Stepwise computational redesign of a minibinder against a Bacillales uracil-DNA glycosylase

The target is a uracil-DNA glycosylase from Bacillales, and the chain modelled here may be only one domain of it. Enzymes of this name remove uracil from DNA.

Target sequence: MTGENRFHCCATCEHFRTEKREQGIVYRCSRLAYETRPEWQFHCWSPTEKVKRLIAKEMNRMDSP

The site on the target combines three kinds of surface. Strand residues F16, T18, K20, I25 and Y27 form one part, loop residues R6, F7, C9, A11, T12, R37, P38, E39 and Q41 a second, and helix residues K50, V51 and L54 a third. The site is therefore mixed in character: greasy and aromatic patches lie among several positive charges (R6, K20, R37, K50) and one negative charge (E39).

The binder is a 91-residue helical minibinder.

Starting binder sequence: SIKLKMRRIKKKIEKGELKKAMKLLNKVLDENPNDPKVKEVFSALSSAIAVLEKLEAALAEDPPSPEAIRLRNIFSALVDLAKDSIDDFNN

Here is the predicted structure of the unmutated complex.
């Protein structure tokens, strides 16, 4: 069920965390303990169960004629 | 009432009014700071907005950056995730 897909980014990872601060929102990876951005991609990516279902739904969709 | 506000947030997202959606979502989060479903919506929508800002910068380049295609696809995915997270809240 894997391949290139539009959901592969830190924002869809189960370890992705958001923190509100006075300057804005800070994004963190709780597994690797570093600051990240939603659109960054890494091999350690571990999608949430909801995201896995969305990916499967997209891959099973037939292309338009 | 919280379900009503979430429905309103989803409608604003569907109209492309992401800043208005985020303003209402911040009120919901302030009232329900420990609700994991509210936190899920907040994470998805705030991430979509952050990606949209980068997408706009990429599109402003001359010629437009190839990164814009990747960022548009990610933005679309995060909008879909935000809407799906709201649907879970209302069902």

In the starting model, three of the binder's helices meet the target. From helix 2, N26 hydrogen-bonds to the target's K20. From helix 3, F42 covers the target's T18, K20 and I25, S46 bonds through its backbone to Y27, S47 rests on P38, and K54 forms a salt bridge with E39. From helix 4, R70, L71 and I74 meet E39, S76 and D80 hold R6, A77 touches R6 and F7, L78 sits on A11, L81 lies over K50, V51 and L54, and D84 and D88 pair with K50. The structures and the binding outcomes below are all computed: they are a prediction model's reasonable estimates, and nothing here has been measured. Each step applies one or two mutations to the baseline, meaning the best design so far.

The first step combines N26M in helix 2 with A50G in helix 3. In the baseline, N26 hydrogen-bonds to the target's K20, while A50 makes only marginal contact with the target's Y27, R37 and P38. If N26M and A50G are applied to the binder, binding is predicted to stay flat. M26 lies against K20 without a hydrogen bond, and G50 keeps only a faint contact with R37. The likely reading is that nonpolar contact with K20 roughly replaces the lost polar one. The baseline is unchanged.

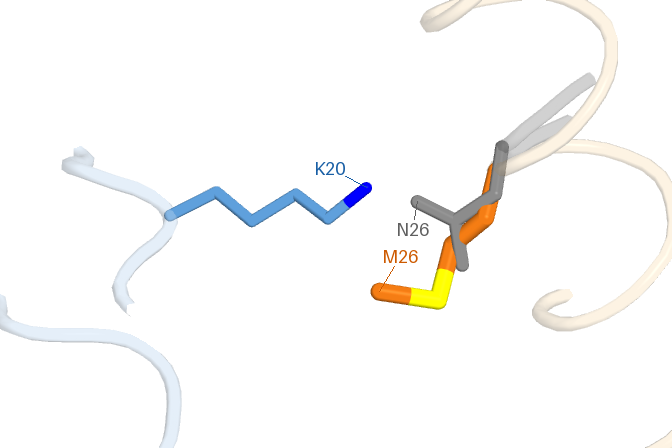
Close-up of N26M, with the old side chain in gray, the new one in orange and the target's K20 in blue. Each close-up shows one of several predicted models, with close polar atoms joined by dashes; the discussion ignores those that don't recur across predictions.

The next step is S85H, near the end of helix 4. S85 only grazes the target's K50. S85H — predicted effect: favorable for binding. H85 reaches K50 and rests against it, and S46 of the binder gains a hydrogen bond to the target's Y27. The larger side chain probably helps by covering more of K50 than serine can. S85H enters the baseline.

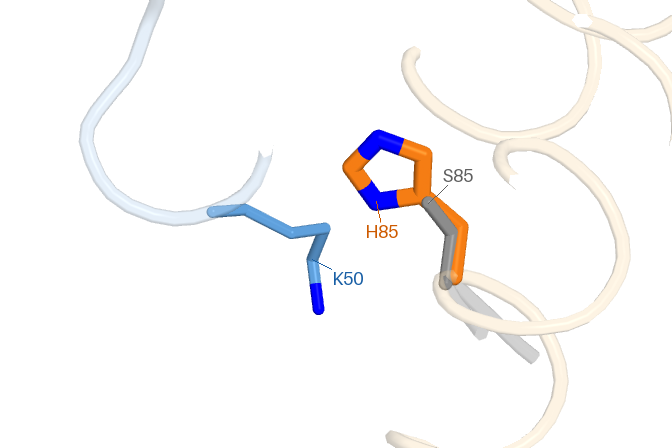
Close-up of S85H, with the target's K50 drawn.

N26D and L29Y are then applied together in helix 2. N26 hydrogen-bonds to the target's K20, and L29 comes only loosely near the same lysine. As a result of N26D and L29Y, predicted affinity increases. D26 forms a salt bridge with K20 and Y29 lies against it, while D84 gives up its packing against K50. A negative charge and an aromatic ring both suit a lysine, which plausibly explains the gain, though the step does not separate their shares. Both mutations join the baseline.

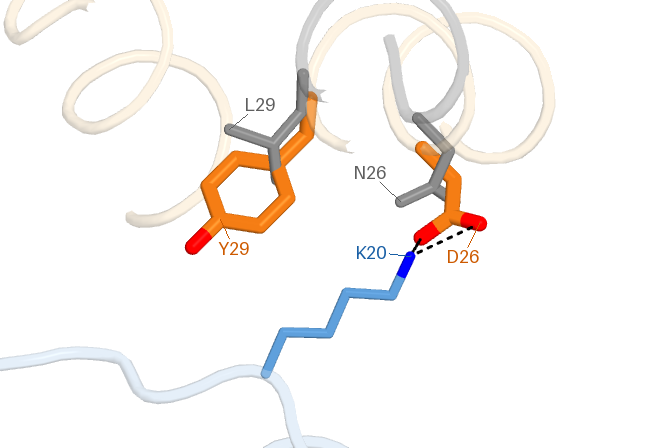
Close-up of N26D and L29Y, with the target's K20 drawn.

The following step pairs F42Y in helix 3 with D84F in helix 4. F42 covers the target's T18, K20 and I25; D84 holds K50 in a salt bridge and touches L54. If F42Y and D84F are applied to the binder, binding is predicted to stay flat. Y42 keeps all three of F42's contacts. F84 lies on K50 and L54 without a charge pair, the binder's E40 gains a salt bridge with K50, and L81 trades its contact with K50 for one with L54. The new E40 pairing may offset the lost one. Neither mutation is kept.

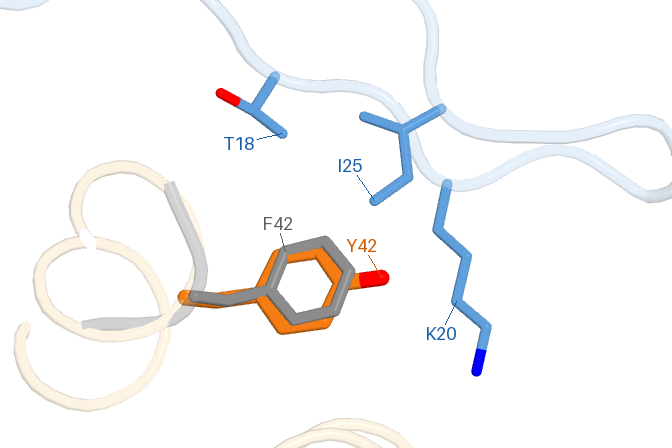
Close-up of F42Y, with the target's T18, K20 and I25 drawn.

S47L is tested in helix 3, where S47 bonds through its backbone to the target's Y27 and rests on P38. S47L — predicted effect: strongly unfavorable for binding. L47 spreads over A11, F16, Y27 and P38, and L81 gains contact with L54. However, D26, Y29 and D30 all lose the target's K20, and the binder's K54 comes close to R37, which carries the same charge. The bulkier side chain seems to win its own contacts at the expense of those around K20. The baseline stays as it was.

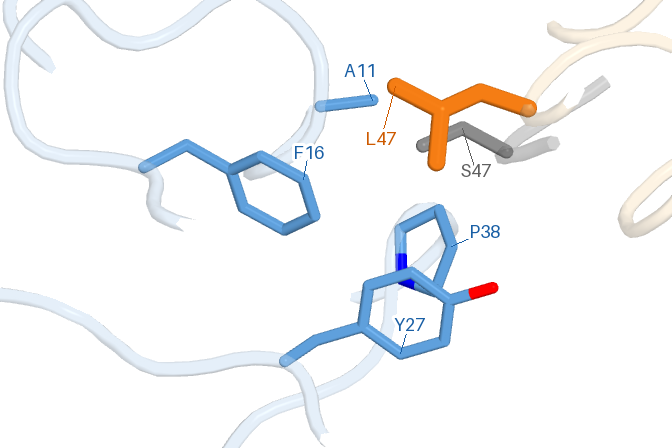
Close-up of S47L, with the target's A11, F16, Y27 and P38 drawn.

K54F also lies in helix 3. K54 rests on the target's E39 and forms a salt bridge with it. As a result of K54F, predicted affinity decreases. F54 lies against both R37 and E39, so contact is not lost, but the charge pair is. An uncharged ring probably cannot replace lysine's attraction to the acidic E39. K54 remains in the baseline.

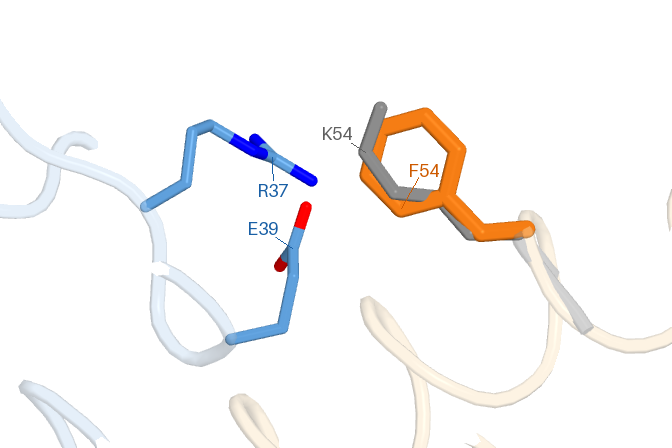
Close-up of K54F, with the target's R37 and E39 drawn.

S43N changes the helix 3 residue that hydrogen-bonds to the target's T18. If S43N is applied to the binder, binding is predicted to go down. N43 keeps the hydrogen bond and adds packing against T18, and A50 gains contact with Y27. In exchange, F42 loses its contact with T18 and S46 loses a hydrogen bond to Y27. The larger asparagine may crowd these neighbors. The mutation is not adopted.

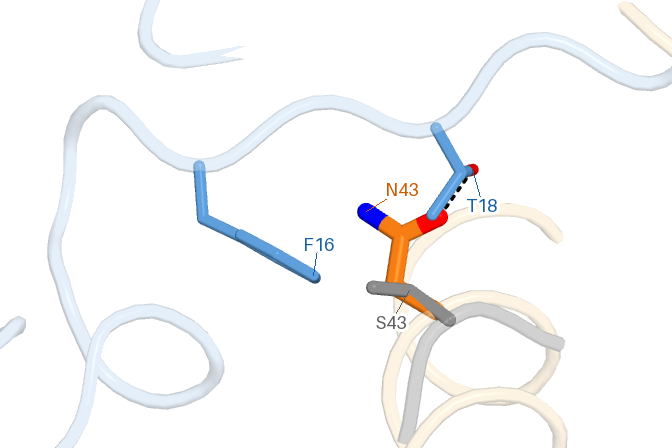
Close-up of S43N, with the target's F16 and T18 drawn.

R70K and D84E, both in helix 4, come next. The side chain of R70 hydrogen-bonds to the backbone of the target's E39, and D84 pairs with K50 while touching L54. R70K with D84E — predicted effect: neutral for binding. K70 has only a weak contact with Q41, and E84 lies against K50 and L54 without a salt bridge. Both changes preserve charge, which may be why the losses cost so little overall. The baseline does not move.

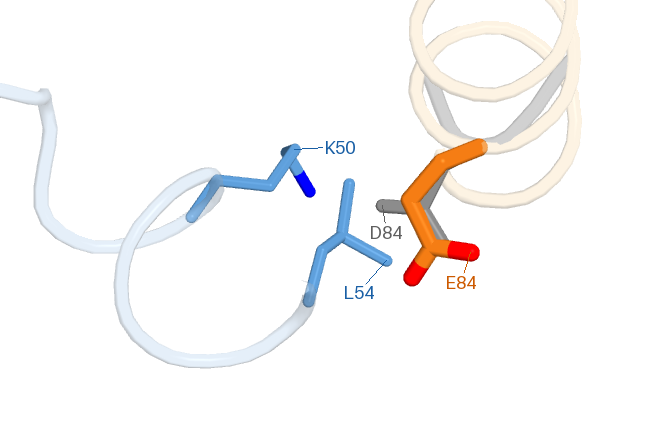
Close-up of D84E, with the target's K50 and L54 drawn.

I2P and E14K both fall in helix 1, away from the interface, and neither I2 nor E14 has a lasting contact with the target. As a result of I2P and E14K, predicted affinity increases. P2 and K14 make no lasting contact either, so the contacts do not explain the gain, nor can it be assigned to one of the two. Both mutations are carried forward.

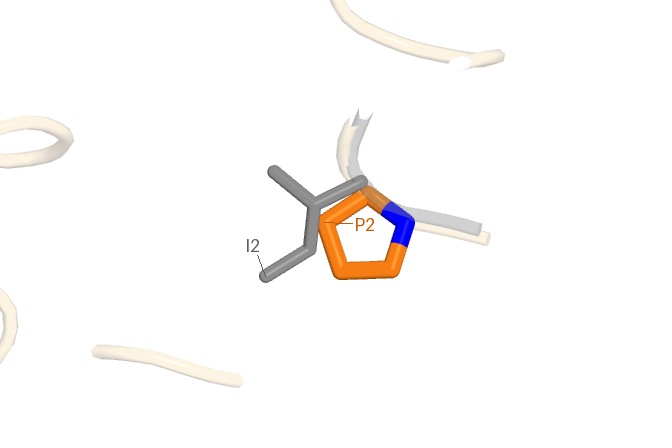
Close-up of I2P, where no target residue is close enough to be drawn.

R70K is now tried alone. As before, R70 hydrogen-bonds through its side chain to the backbone of the target's E39. If R70K is applied to the binder, binding is predicted to stay flat. K70 again has only a weak contact with Q41. The hydrogen bond from R70 therefore appears to contribute little that the model registers. R70 is retained.

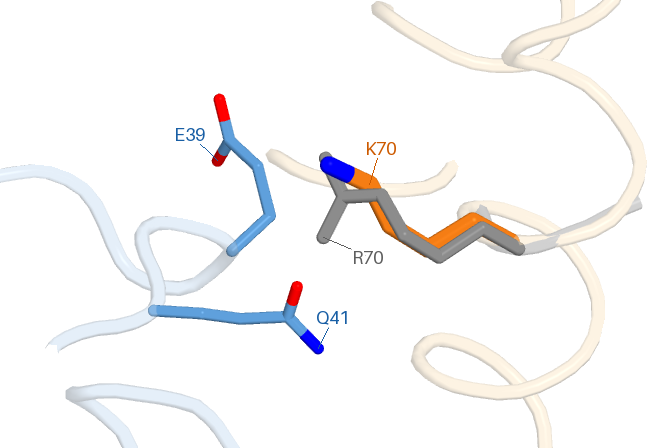
Close-up of R70K, with the target's E39 and Q41 drawn.

S46W alters the center of helix 3, where S46 hydrogen-bonds to the target's Y27 through both its backbone and its side chain. S46W — predicted effect: unfavorable for binding. W46 keeps the backbone bond and lies against I25, but the side-chain bond is gone. The greasy contact evidently does not compensate, perhaps because so large a ring fits poorly where serine sat. S46 stays in the baseline.

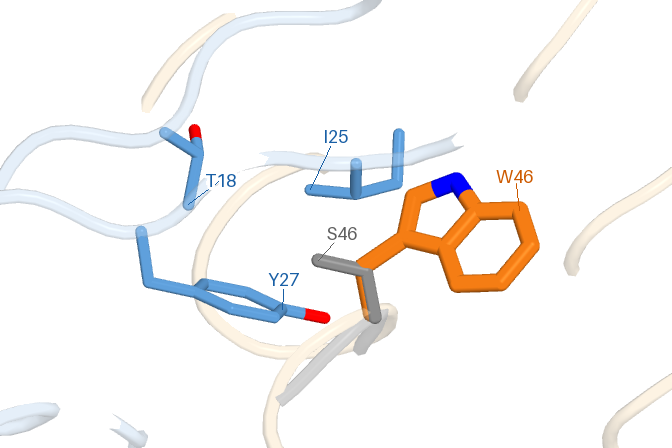
Close-up of S46W, with the target's T18, I25 and Y27 drawn.

The next step joins F42P in helix 3 to A77I in helix 4. F42 covers the target's T18, K20 and I25, and A77 touches R6 and F7. As a result of F42P and A77I, predicted affinity decreases sharply. P42 has no lasting contact with the target, while I77 still meets R6 and F7. Y29 and D30 lose K20, S46 loses a hydrogen bond to Y27, and D84 gains packing against K50. Losing the aromatic side chain at 42 is a likely contributor, but the step cannot clear A77I. Neither mutation is kept.

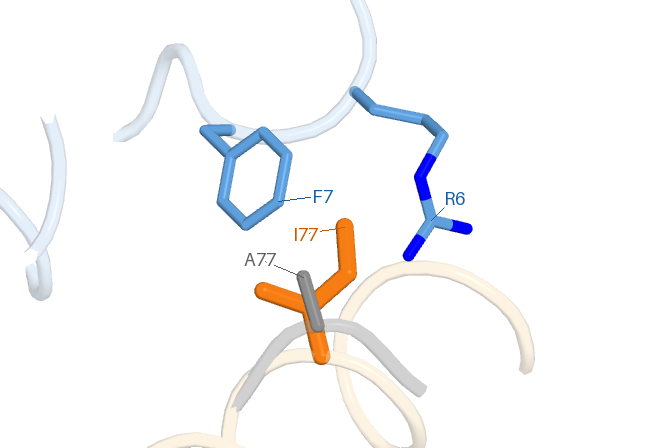
Close-up of A77I, with the target's R6 and F7 drawn.

F42T tests position 42 by itself, again replacing the ring that covers the target's T18, K20 and I25. If F42T is applied to the binder, binding is predicted to go down. T42 makes no lasting contact with the target. Threonine is probably too small to cover the surface that phenylalanine does. F42 remains.

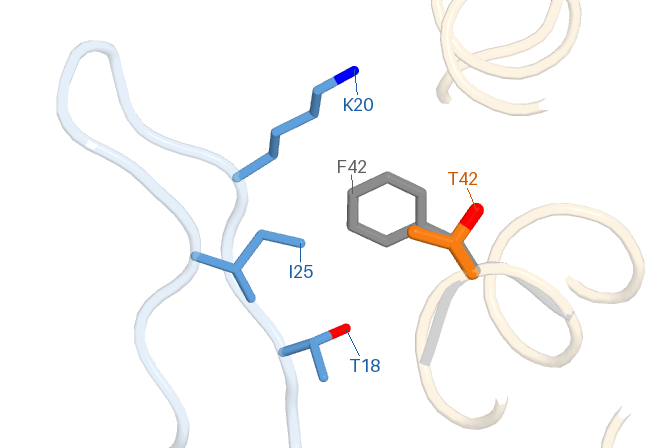
Close-up of F42T, with the target's T18, K20 and I25 drawn.

Y29D in helix 2 is combined with D80M in helix 4. Y29 lies against the target's K20, and D80 forms a salt bridge with R6. Y29D with D80M — predicted effect: unfavorable for binding. D29 pairs with K20, but M80 makes only slight contact with R6 and F7. S43 also loses its hydrogen bond to T18, and S76 its backbone bond to R6. The uncharged methionine cannot replace the pairing with R6, a plausible part of the loss, though the effect of Y29D is not isolated. The baseline holds.

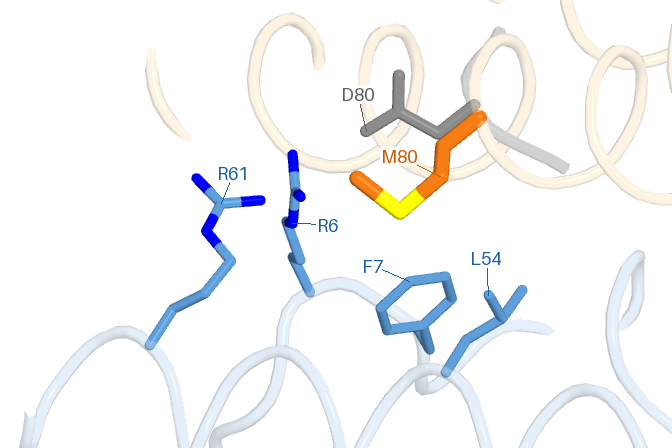
Close-up of D80M, with the target's R6, F7, L54 and R61 drawn.

S46Y and A77D are applied together. S46 makes its two kinds of hydrogen bond to the target's Y27, and A77 touches R6 and F7. As a result of S46Y and A77D, predicted affinity decreases sharply. Y46 keeps the backbone bond and lies against I25. D77 still meets R6 and F7 and adds a salt bridge with R6, yet S76 loses both its hydrogen bonds to that arginine. The new charge pair may simply displace the S76 contacts. Neither mutation enters the baseline.

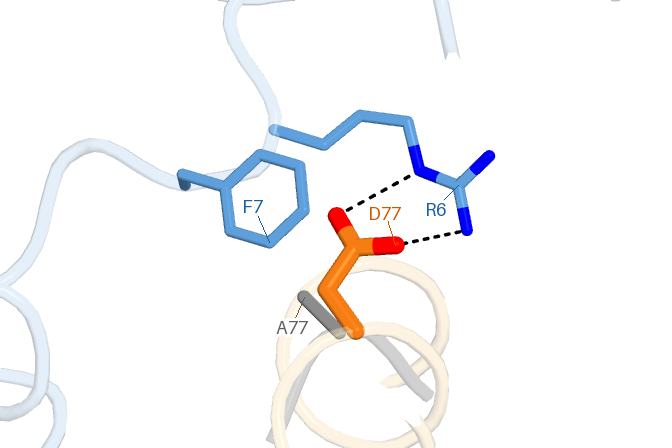
Close-up of A77D, with the target's R6 and F7 drawn.

D26Q in helix 2 is paired with S43R in helix 3. D26 holds the target's K20 in a salt bridge, and S43 hydrogen-bonds to T18. If D26Q and S43R are applied to the binder, binding is predicted to go down by a large margin. Q26 only rests against K20. R43 hydrogen-bonds to the backbone of A11, C13 and F16 and lies on F16 and T18, but it also nears R17, a like charge. A50 gains Y27, whereas Y29 loses K20 and F42 loses both T18 and K20. The long, charged arginine probably disturbs more than it adds, with the lost D26 charge a possible second cause. The baseline is unchanged.

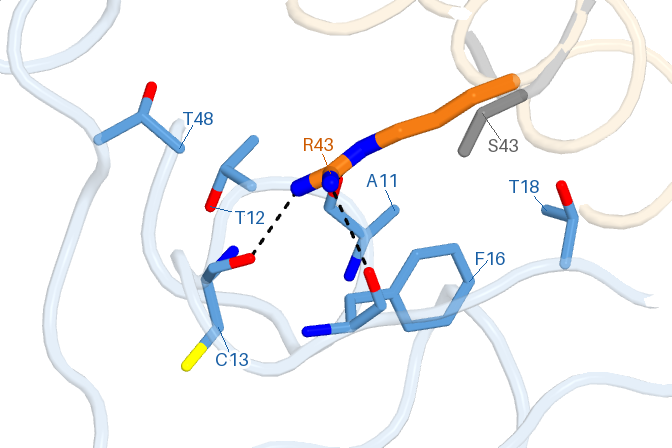
Close-up of S43R, with the target's A11, T12, C13, F16, T18 and T48 drawn.

S46D is combined with A77P. S46 again starts with backbone and side-chain hydrogen bonds to the target's Y27, and A77 with contacts to R6 and F7. S46D with A77P — predicted effect: strongly unfavorable for binding. D46 lies against I25 and Y27 and keeps a hydrogen bond to Y27, and P77 still touches R6 and F7. N73 gains contact with R6 and D84 with K50. But S76 loses both hydrogen bonds to R6, D80 loses its salt bridge there, and K54 moves near the like-charged R37. The weakened hold on R6 is the likeliest reason, with the two mutations' shares unresolved. Neither is adopted.

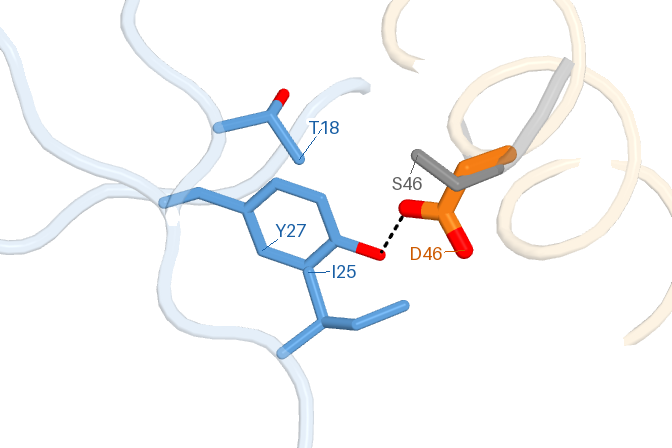
Close-up of S46D, with the target's T18, I25 and Y27 drawn.

The overall best design is therefore the baseline that has stood since I2P and E14K. It carries five mutations relative to the start: I2P, E14K, N26D, L29Y and S85H. It is predicted to bind far better than the starting design, and its interface is modelled with confidence.

Final binder sequence: SPKLKMRRIKKKIKKGELKKAMKLLDKVYDENPNDPKVKEVFSALSSAIAVLEKLEAALAEDPPSPEAIRLRNIFSALVDLAKDHIDDFNN

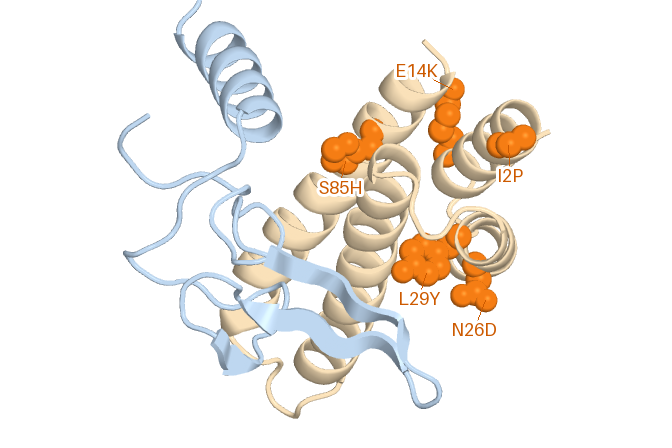
The whole final complex, with the target in pale blue, the binder in pale orange and the side chains that differ from the start as orange spheres.

Taken together, the predictions favor a binder that answers each part of this target in kind. The target's K20 wants negative charge and an aromatic neighbor, supplied by D26, D30 and Y29, though D26 and Y29 were only ever improved as a pair. The strand surface of T18, K20 and I25 wants a broad ring at position 42: phenylalanine serves, tyrosine appears tolerated, and threonine or proline loses the contact. Beside it, small serines at 43, 46 and 47 are favored, since every larger replacement tried there coincides with a predicted loss, although some were tested only in pairs.

At the loops, the target's E39 wants the positive charge of K54. R6 is held by D80 and S76, and steps that weaken this hold fare badly, always with a second mutation present. A77 is best left alone for now, because all three replacements sit in strongly unfavorable pairs, but none was tested singly. The target's K50 is met by D84, D88 and H85; H85 helps on its own, while position 84 seems forgiving. R70 can become lysine at no predicted cost. The main things to avoid are bulk among the helix 3 serines, loss of the ring at 42, and positive charge brought near the target's R17 or R37. The benefit of I2P and E14K is a reminder that mutations far from the interface can matter for reasons the contacts do not show.